The site on this bacterial YdhG-like domain-containing protein posed a problem of mixed chemistry. Its tyrosine and tryptophan rings lay among charged side chains and polar loops, so a binder had to cover greasy surface without stranding polar groups. All structures and binding outcomes here were predicted by computer, not measured.

The target: MAETSRIDAYLNRLPEDQRTALNRVRKQVRSLLPNAEETISYGMPAFKVGDRAVVWFAGWKAHCSIYPLTDRFLRSHSEALKGFQRTKGSLHFTPAVPIPDDLLAALVRERLGDLEREGPGE

The starting binder, a nanobody: EVQLLESGGGEVQPGGSLRLSCAASGFTFSDYFMSWYRQAPGKQREWVSTIDKDGSTNYAESVKGRFTISRDNAKNTLYLQMSSLRAEDTAVYYCARVDILVGVGVSDGDDVWGQGTLVTVKP

Predicted structure:
């Protein structure tokens, strides 16, 4: 019970290459957000701080994804995001072309900043 | 101005099928993830299925293999094809616009919801 999380159960149902790639994402997000709740939201792995999801990630038939990819992040990191497929709000990657660690860290940190700015008016 | 209108609910025997529809207006439908949720009497609302903008789908374990979510972006319509229905599927089914893209300044509870359509599977 305590040894298998809901994210572990999700990842165990994926093909081995996606499981390895997404588990690597999970480990880095965990290191950046050590107090976040690891859960499933919208059927996808998510890290929550309080009642608010910081990031989601998922394995699909043809790719992996991480969410959210905000317009602000896209504008400020456009060069680093070249070479990755994107849809609105979504960054696509594959086990063969993973997200670089520093880019993932930037995405998580900028997302936290966005959520903090949503507090009571300043 | 954002509106989601569910339809297609009704009474059905166990093992039967229904197709739910959700007509969307007031936003760019193709830009959003869409979900179905359901709420049985006396229970909390539970997630059923999500479809992303490019048609990738995910399902709660309790409905996997029996329910199919789909969308028609040209008609601004979300669908849920339900088959092999069971008594425990009895619930009000809600269409939801998922606000993953914006996320900023809002909680998970800021998703936009329809009014629901009742599905009753007779015992």
């Amino acid at each position: 019970m305590a040894e298998t999380s809901r994210i572990d159960a999700y990842l165990n149902r994926l093909p081995e290459d996606q499981r390895t790639a997404l588990n690597r994402v999970r480990k880095q997000v965990r290191s950046l957000l050590p107090n976040a709740e690891e859960t499933i939201s919208y059927g996808m792995p998510a890290f929550k701080v309080g009642d608010r999801a910081v990031v989601w990630f998922a394995g699909w038939k043809a790719h992996c994804s991480i969410y959210p990819l905000t317009d602000r992040f896209l504008r400020s990191h456009s060069e680093a995001l070249k070479g990755f497929q994107r849809t609105k709000g979504s960054l696509h990657f594959t086990p063969a072309v993973p997200i670089p660690d520093d880019l993932l860290a930037a995405l998580v940190r900028e997302r936290l900043g966005d959520l903090e700015r949503e507090g009571p008016g300043e | 101005e954002v509106q989601l209108l569910e339809s297609g609910g009704g009474e059905v025997q166990p093992g039967g099928s229904l197709r739910l529809s959700c007509a969307a207006s007031g936003f760019t439908f193709s830009d959003y993830f869409m979900s179905w949720y359901r709420q049985a009497p006396g229970k909390q609302r539970e997630w059923v299925s999500t479809i992303d903008k490019d048609g990738s789908t995910n399902y709660a374990e309790s409905v996997k293999g029996r329910f199919t979510i789909s969308r028609d972006n040209a008609k601004n319509t979300l669908y849920l094809q339900m088959s092999s229905l069971r008594a425990e599927d009895t619930a009000v089914y809600y269409c939801a616009r998922v606000d993953i893209l914006v996320g900023v300044g809002v909680s998970d509870g800021d998703d936009v919801w329809g009014q629901g359509t009742l599905v009753t599977v007779k015992p």

Numbering runs sequentially along each chain, not by an antibody scheme, and every swap was in the binder.

## Variant 1: Ile100 and Asp111

Carrying methionine in place of Ile100 and phenylalanine in place of Asp111, both in CDR3, the nanobody was predicted to bind more weakly than the start. Ile100 had nestled among the target's Tyr42, Trp56 and Tyr67, and Asp111 had hydrogen-bonded to that same Tyr42. Phenylalanine cannot make that bond, but no reliable structure emerged to show the cause.

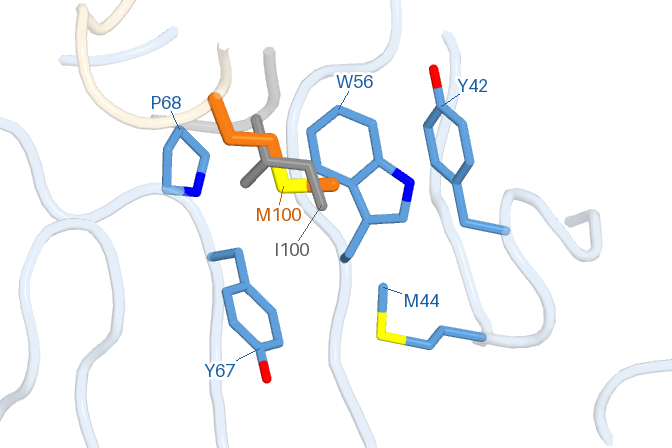
Methionine (orange) in place of Ile100 (gray), with target Tyr42, Trp56 and Tyr67 (blue). In every panel, a dashed line is a polar contact in that particular model; the description keeps to bonds found in a majority of the models.

## Variant 2: Asn58 and Asp111

For serine in place of Asn58 and tyrosine in place of Asp111, the model expected binding to fall. In CDR2, Asn58 had hydrogen-bonded to the backbone of target Gly43 and leaned on target Trp60. Serine may have been too short for both jobs, though the new geometry was uncertain.

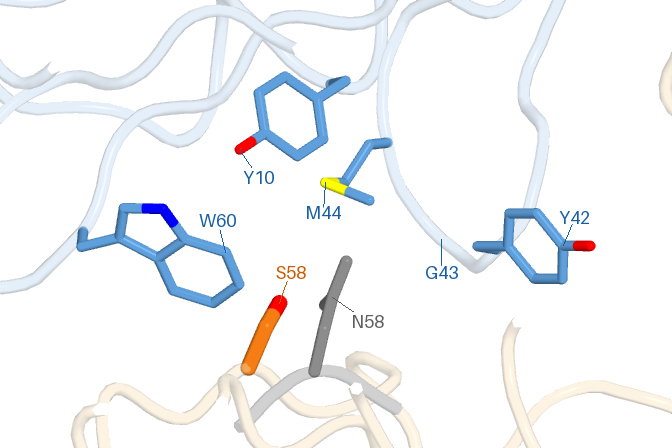
Serine in place of Asn58, with target Gly43 and Trp60.

## Variant 3: Ser56

Asparagine in place of Ser56 was a large predicted gain for binding, and became the running best. Both CDR2 side chains rested on target Trp60, and the larger amide perhaps covered the ring better. The binder also shifted: Thr50 met target Tyr42, Asn58 bonded to that tyrosine's backbone, and Ile100 left it for target Pro68. Binder Glu61 lost its salt bridge to target Arg13.

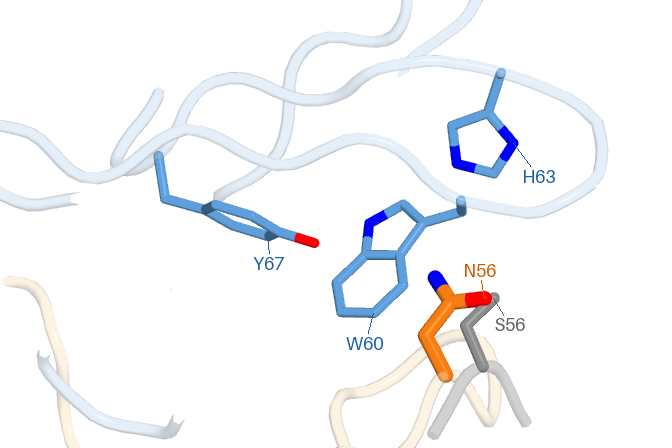
Asparagine in place of Ser56, with target Trp60, His63 and Tyr67.

## Variant 4: Gly103 and Val104

Carrying leucines in place of Gly103 and Val104, the binder was predicted to be far weaker than the running best. In CDR3, Gly103 had paired backbone to backbone with target Ala53, and Val104 had touched target Arg52. The variant could not be placed confidently, but a side chain at 103 may have obstructed that pairing.

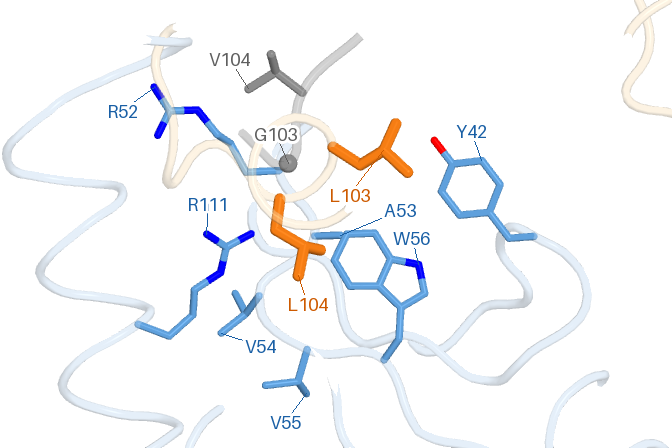
Leucines in place of Gly103 and Val104, overlaid on the earlier pose, with target Arg52 and Ala53.

## Variant 5: Phe33 and Gly103

For isoleucine in place of Phe33 and tryptophan in place of Gly103, the model expected binding to fall steeply. Phe33, in CDR1, had lain against target Met44 and Tyr67. Losing its ring or crowding the glycine's bond to target Ala53 could each have hurt; no dependable complex was obtained.

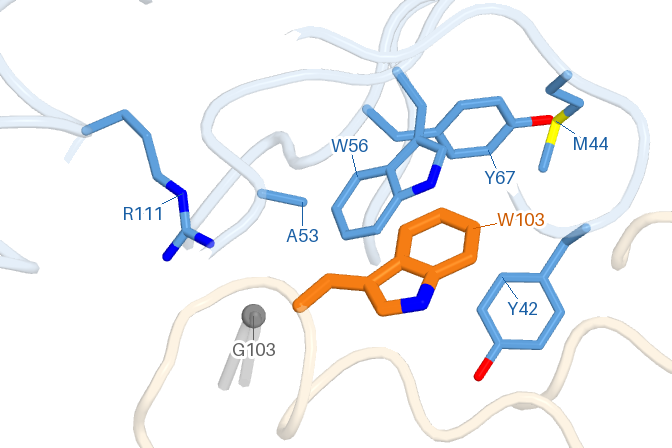
Tryptophan in place of Gly103, with target Ala53, Trp56 and Arg111.

## Variant 6: Asp52 and Asp54

Serines in place of Asp52 and Asp54 were a predicted loss for binding. In CDR2, Asp52 had hydrogen-bonded to target Tyr67, and Asp54 to target Thr87 and His92. The binder moved, and neither serine held a steady contact, suggesting that these partners needed a carboxylate's reach or charge.

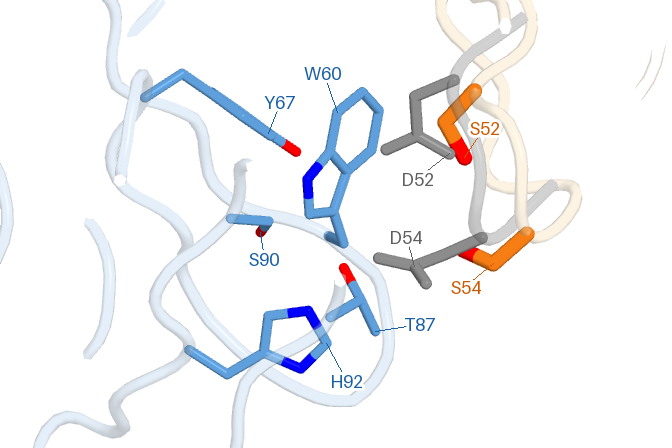
Serines in place of Asp52 and Asp54, with target Tyr67, Thr87 and His92.

## Variant 7: Leu101 and Asp110

Carrying valine in place of Leu101 and tyrosine in place of Asp110, both in CDR3, the binder was modelled as weaker than the running best. Leu101 had rested on target Pro68 and bonded through its backbone to target Arg111; the shorter valine only grazed them. Tyr110 kept the aspartate's packing against target Tyr42 but lost its hydrogen bond.

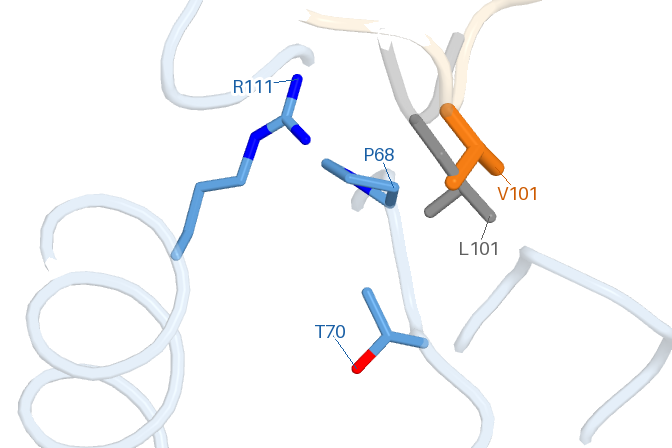
Valine in place of Leu101, with target Pro68, Thr70 and Arg111.

## Variant 8: Ile100 and Gly103

For proline in place of Ile100 and tyrosine in place of Gly103, the model expected binding to fall sharply. Ile100 had fitted against target Trp56, Tyr67 and Pro68, its backbone bonded to target Arg111. With no trustworthy structure, I could only infer that proline distorted the loop or tyrosine blocked the approach to target Ala53.

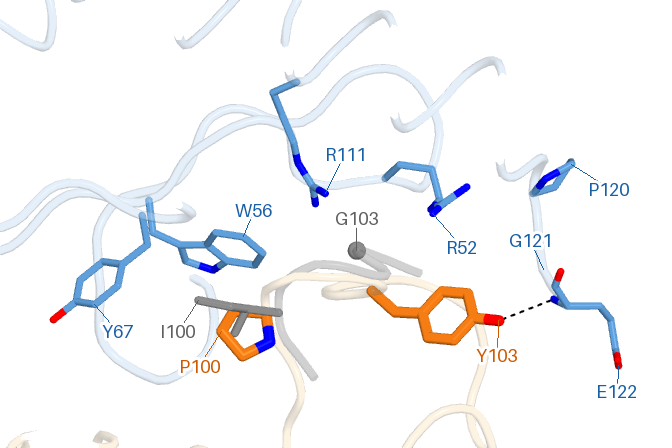
Proline in place of Ile100 and tyrosine in place of Gly103, with target Trp56, Tyr67 and Arg111.

## Variant 9: Leu101 and Gly103

Tryptophan in place of Leu101, with aspartate in place of Gly103, was a predicted loss for binding. Trp101 kept contact with target Pro68 and reached target Gly89, but lost the backbone bond to target Arg111. Asp103 gave up the pairing with target Ala53 and sat near target Asp71, where like charges presumably repelled.

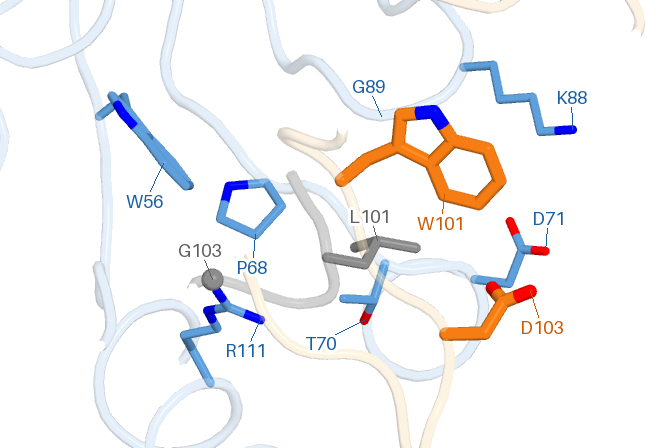
Tryptophan in place of Leu101 and aspartate in place of Gly103, with target Pro68, Asp71 and Gly89.

## Variant 10: Val98 and Val102

Carrying glycine in place of Val98 and lysine in place of Val102, the binder was predicted to be stronger, and both CDR3 swaps joined the running best. Gly98 largely let go of target Tyr42, which binder Phe33 now met. Position 102 traded packing against target Gly121 for a backbone hydrogen bond to target Arg52. The loop may have settled better, though neither swap was tested alone.

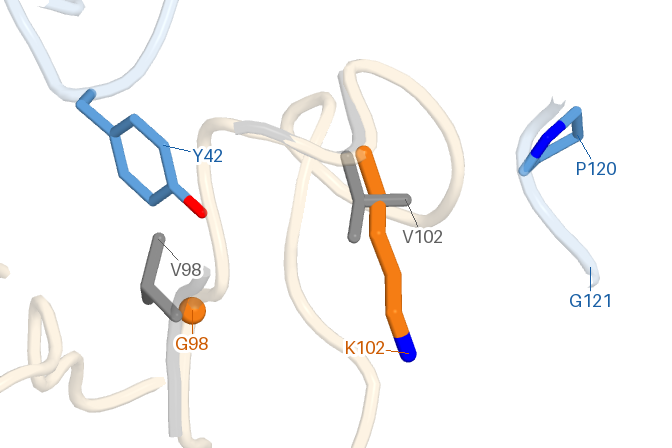
Glycine in place of Val98 and lysine in place of Val102, with target Tyr42, Pro120 and Gly121.

## Variant 11: Lys102 and Asp110

For valine in place of Lys102 and threonine in place of Asp110, the model expected a large fall in binding. Val102 lost the bond to target Arg52 and found no steady partner, while Thr110 still hydrogen-bonded to target Tyr42. The binder shifted, parting Ile100 from target Arg111 and Leu101 from target Pro68, so the damage seemed to spread along CDR3.

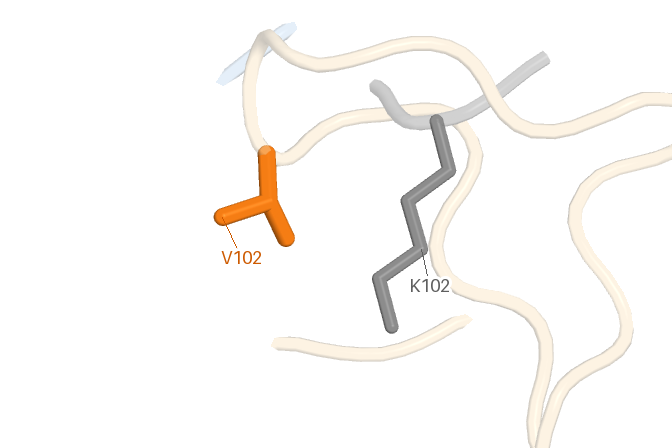
Valine in place of Lys102, with the earlier binder overlaid on the new pose and no target residue near enough to draw.

## Variant 12: Thr50 and Asn56

Tyrosines in place of Thr50 and Asn56 were a heavy predicted loss for binding. These compact CDR2 residues had sat against target Tyr42 and Trp60, respectively. The added rings may have overfilled the space, but the complex was too uncertain to tell.

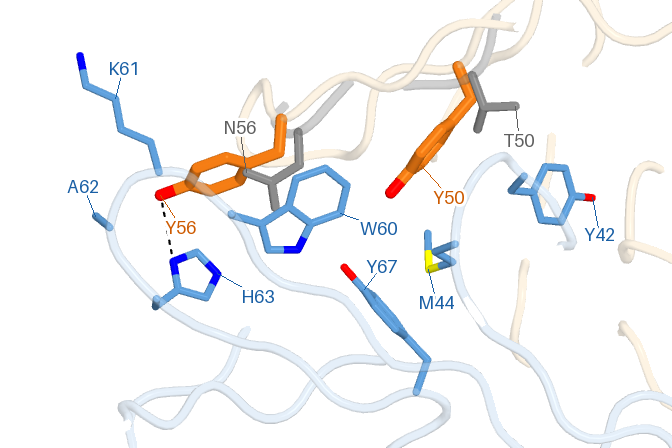
Tyrosines in place of Thr50 and Asn56, with target Tyr42, Trp60 and His63.

## Variant 13: Asn56 and Val104

Carrying tyrosines in place of Asn56 and Val104, the binder was computed to be weaker than the running best. Tyr56 stayed on target Trp60 and added target His63, while position 104 left target Pro120 for a backbone bond to target Tyr42. Hydrogen bonds lost elsewhere, from Asp54 to target His92 and Asn58 to target Gly43, perhaps outweighed these additions.

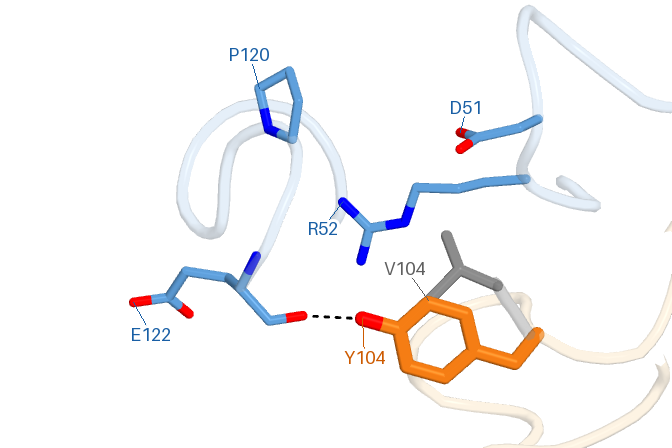
Tyrosine in place of Val104, with target Asp51, Arg52 and Pro120.

## Variant 14: Asp54 and Lys102

For glutamate in place of Asp54 and threonine in place of Lys102, the model expected binding to fall. Glu54 kept the hydrogen bonds to target Thr87 and His92 but dropped one to target Ser90, and Thr102 lacked the backbone bond to target Arg52. Either loss could have mattered, and regaining the salt bridge from binder Glu61 to target Arg13 did not compensate.

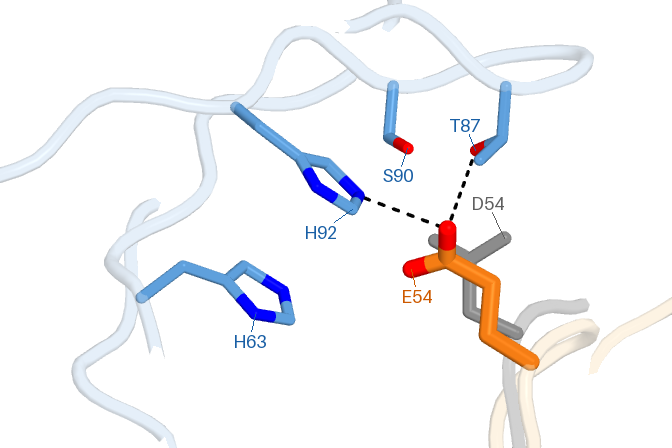
Glutamate in place of Asp54, with target Thr87, Ser90 and His92.

## Variant 15: Lys53 and Leu101

Proline in place of Lys53, with tryptophan in place of Leu101, was a predicted gain for binding, and both were kept. In CDR2, Pro53 gave up a hydrogen bond to the backbone of target Lys88, which also lost its salt bridge to binder Asp31. Unlike leucine, Trp101 spread over target Thr70, Lys88 and Gly89 and hydrogen-bonded to the backbone of target Leu69, while the bond to target Arg111 survived. The indole's broad face and NH plausibly repaid the losses. Its poorer result in variant 9 may have reflected the accompanying Asp103, but no variant isolated it.

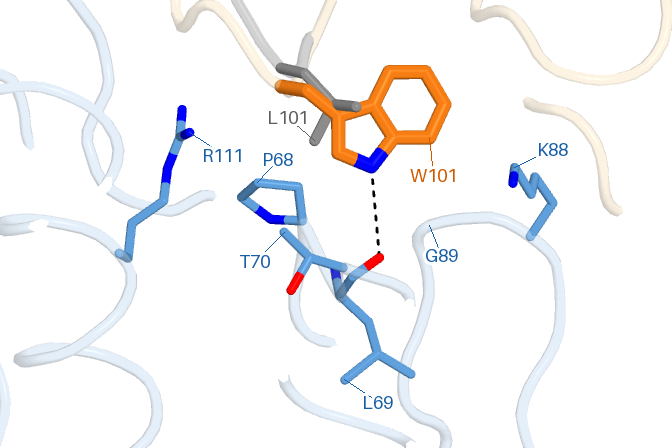
Tryptophan in place of Leu101, with target Leu69, Thr70, Lys88 and Gly89.

## What the target wants

Variant 15 was the best overall, with a confidently modelled interface and predicted binding far above the start. It carried Pro53, Asn56, Gly98, Trp101 and Lys102.

Its sequence: EVQLLESGGGEVQPGGSLRLSCAASGFTFSDYFMSWYRQAPGKQREWVSTIDPDGNTNYAESVKGRFTISRDNAKNTLYLQMSSLRAEDTAVYYCARGDIWKGVGVSDGDDVWGQGTLVTVKP

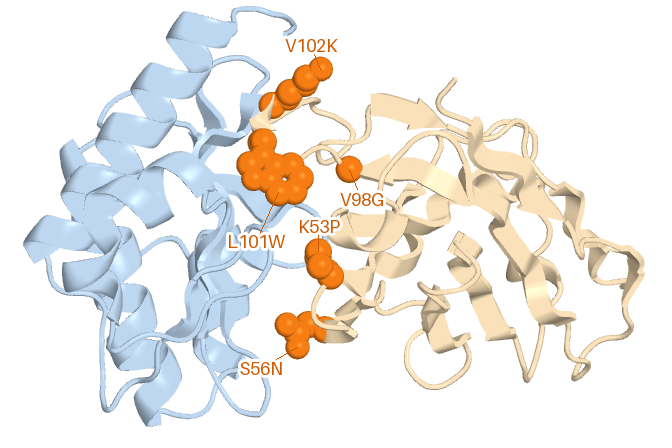
The final complex, target pale blue and binder pale orange, with side chains that differ from the start as orange spheres.

The predictions favored hydrophobic cover for the target's Tyr42, Met44, Trp56 and Tyr67, supplied by binder Phe33, framework Trp47 and Ile100. Around it they favored compact polar side chains on the binder: asparagines at 56 and 58 against target Trp60, and hydrogen-bonding aspartates at 52, 54 and 110. Only Asn56 showed its benefit in isolation.

In CDR3 they favored tryptophan at 101, lysine at 102 and glycine at 103, a stretch whose backbone bonded to target Arg111, Arg52 and Ala53. They disfavored trimming the CDR2 aspartates, tyrosine at 56, and every replacement tried for Gly103, although each came paired with another swap. On this evidence, the thing to avoid is extra bulk that costs the binder its hydrogen bonds to the target's backbone.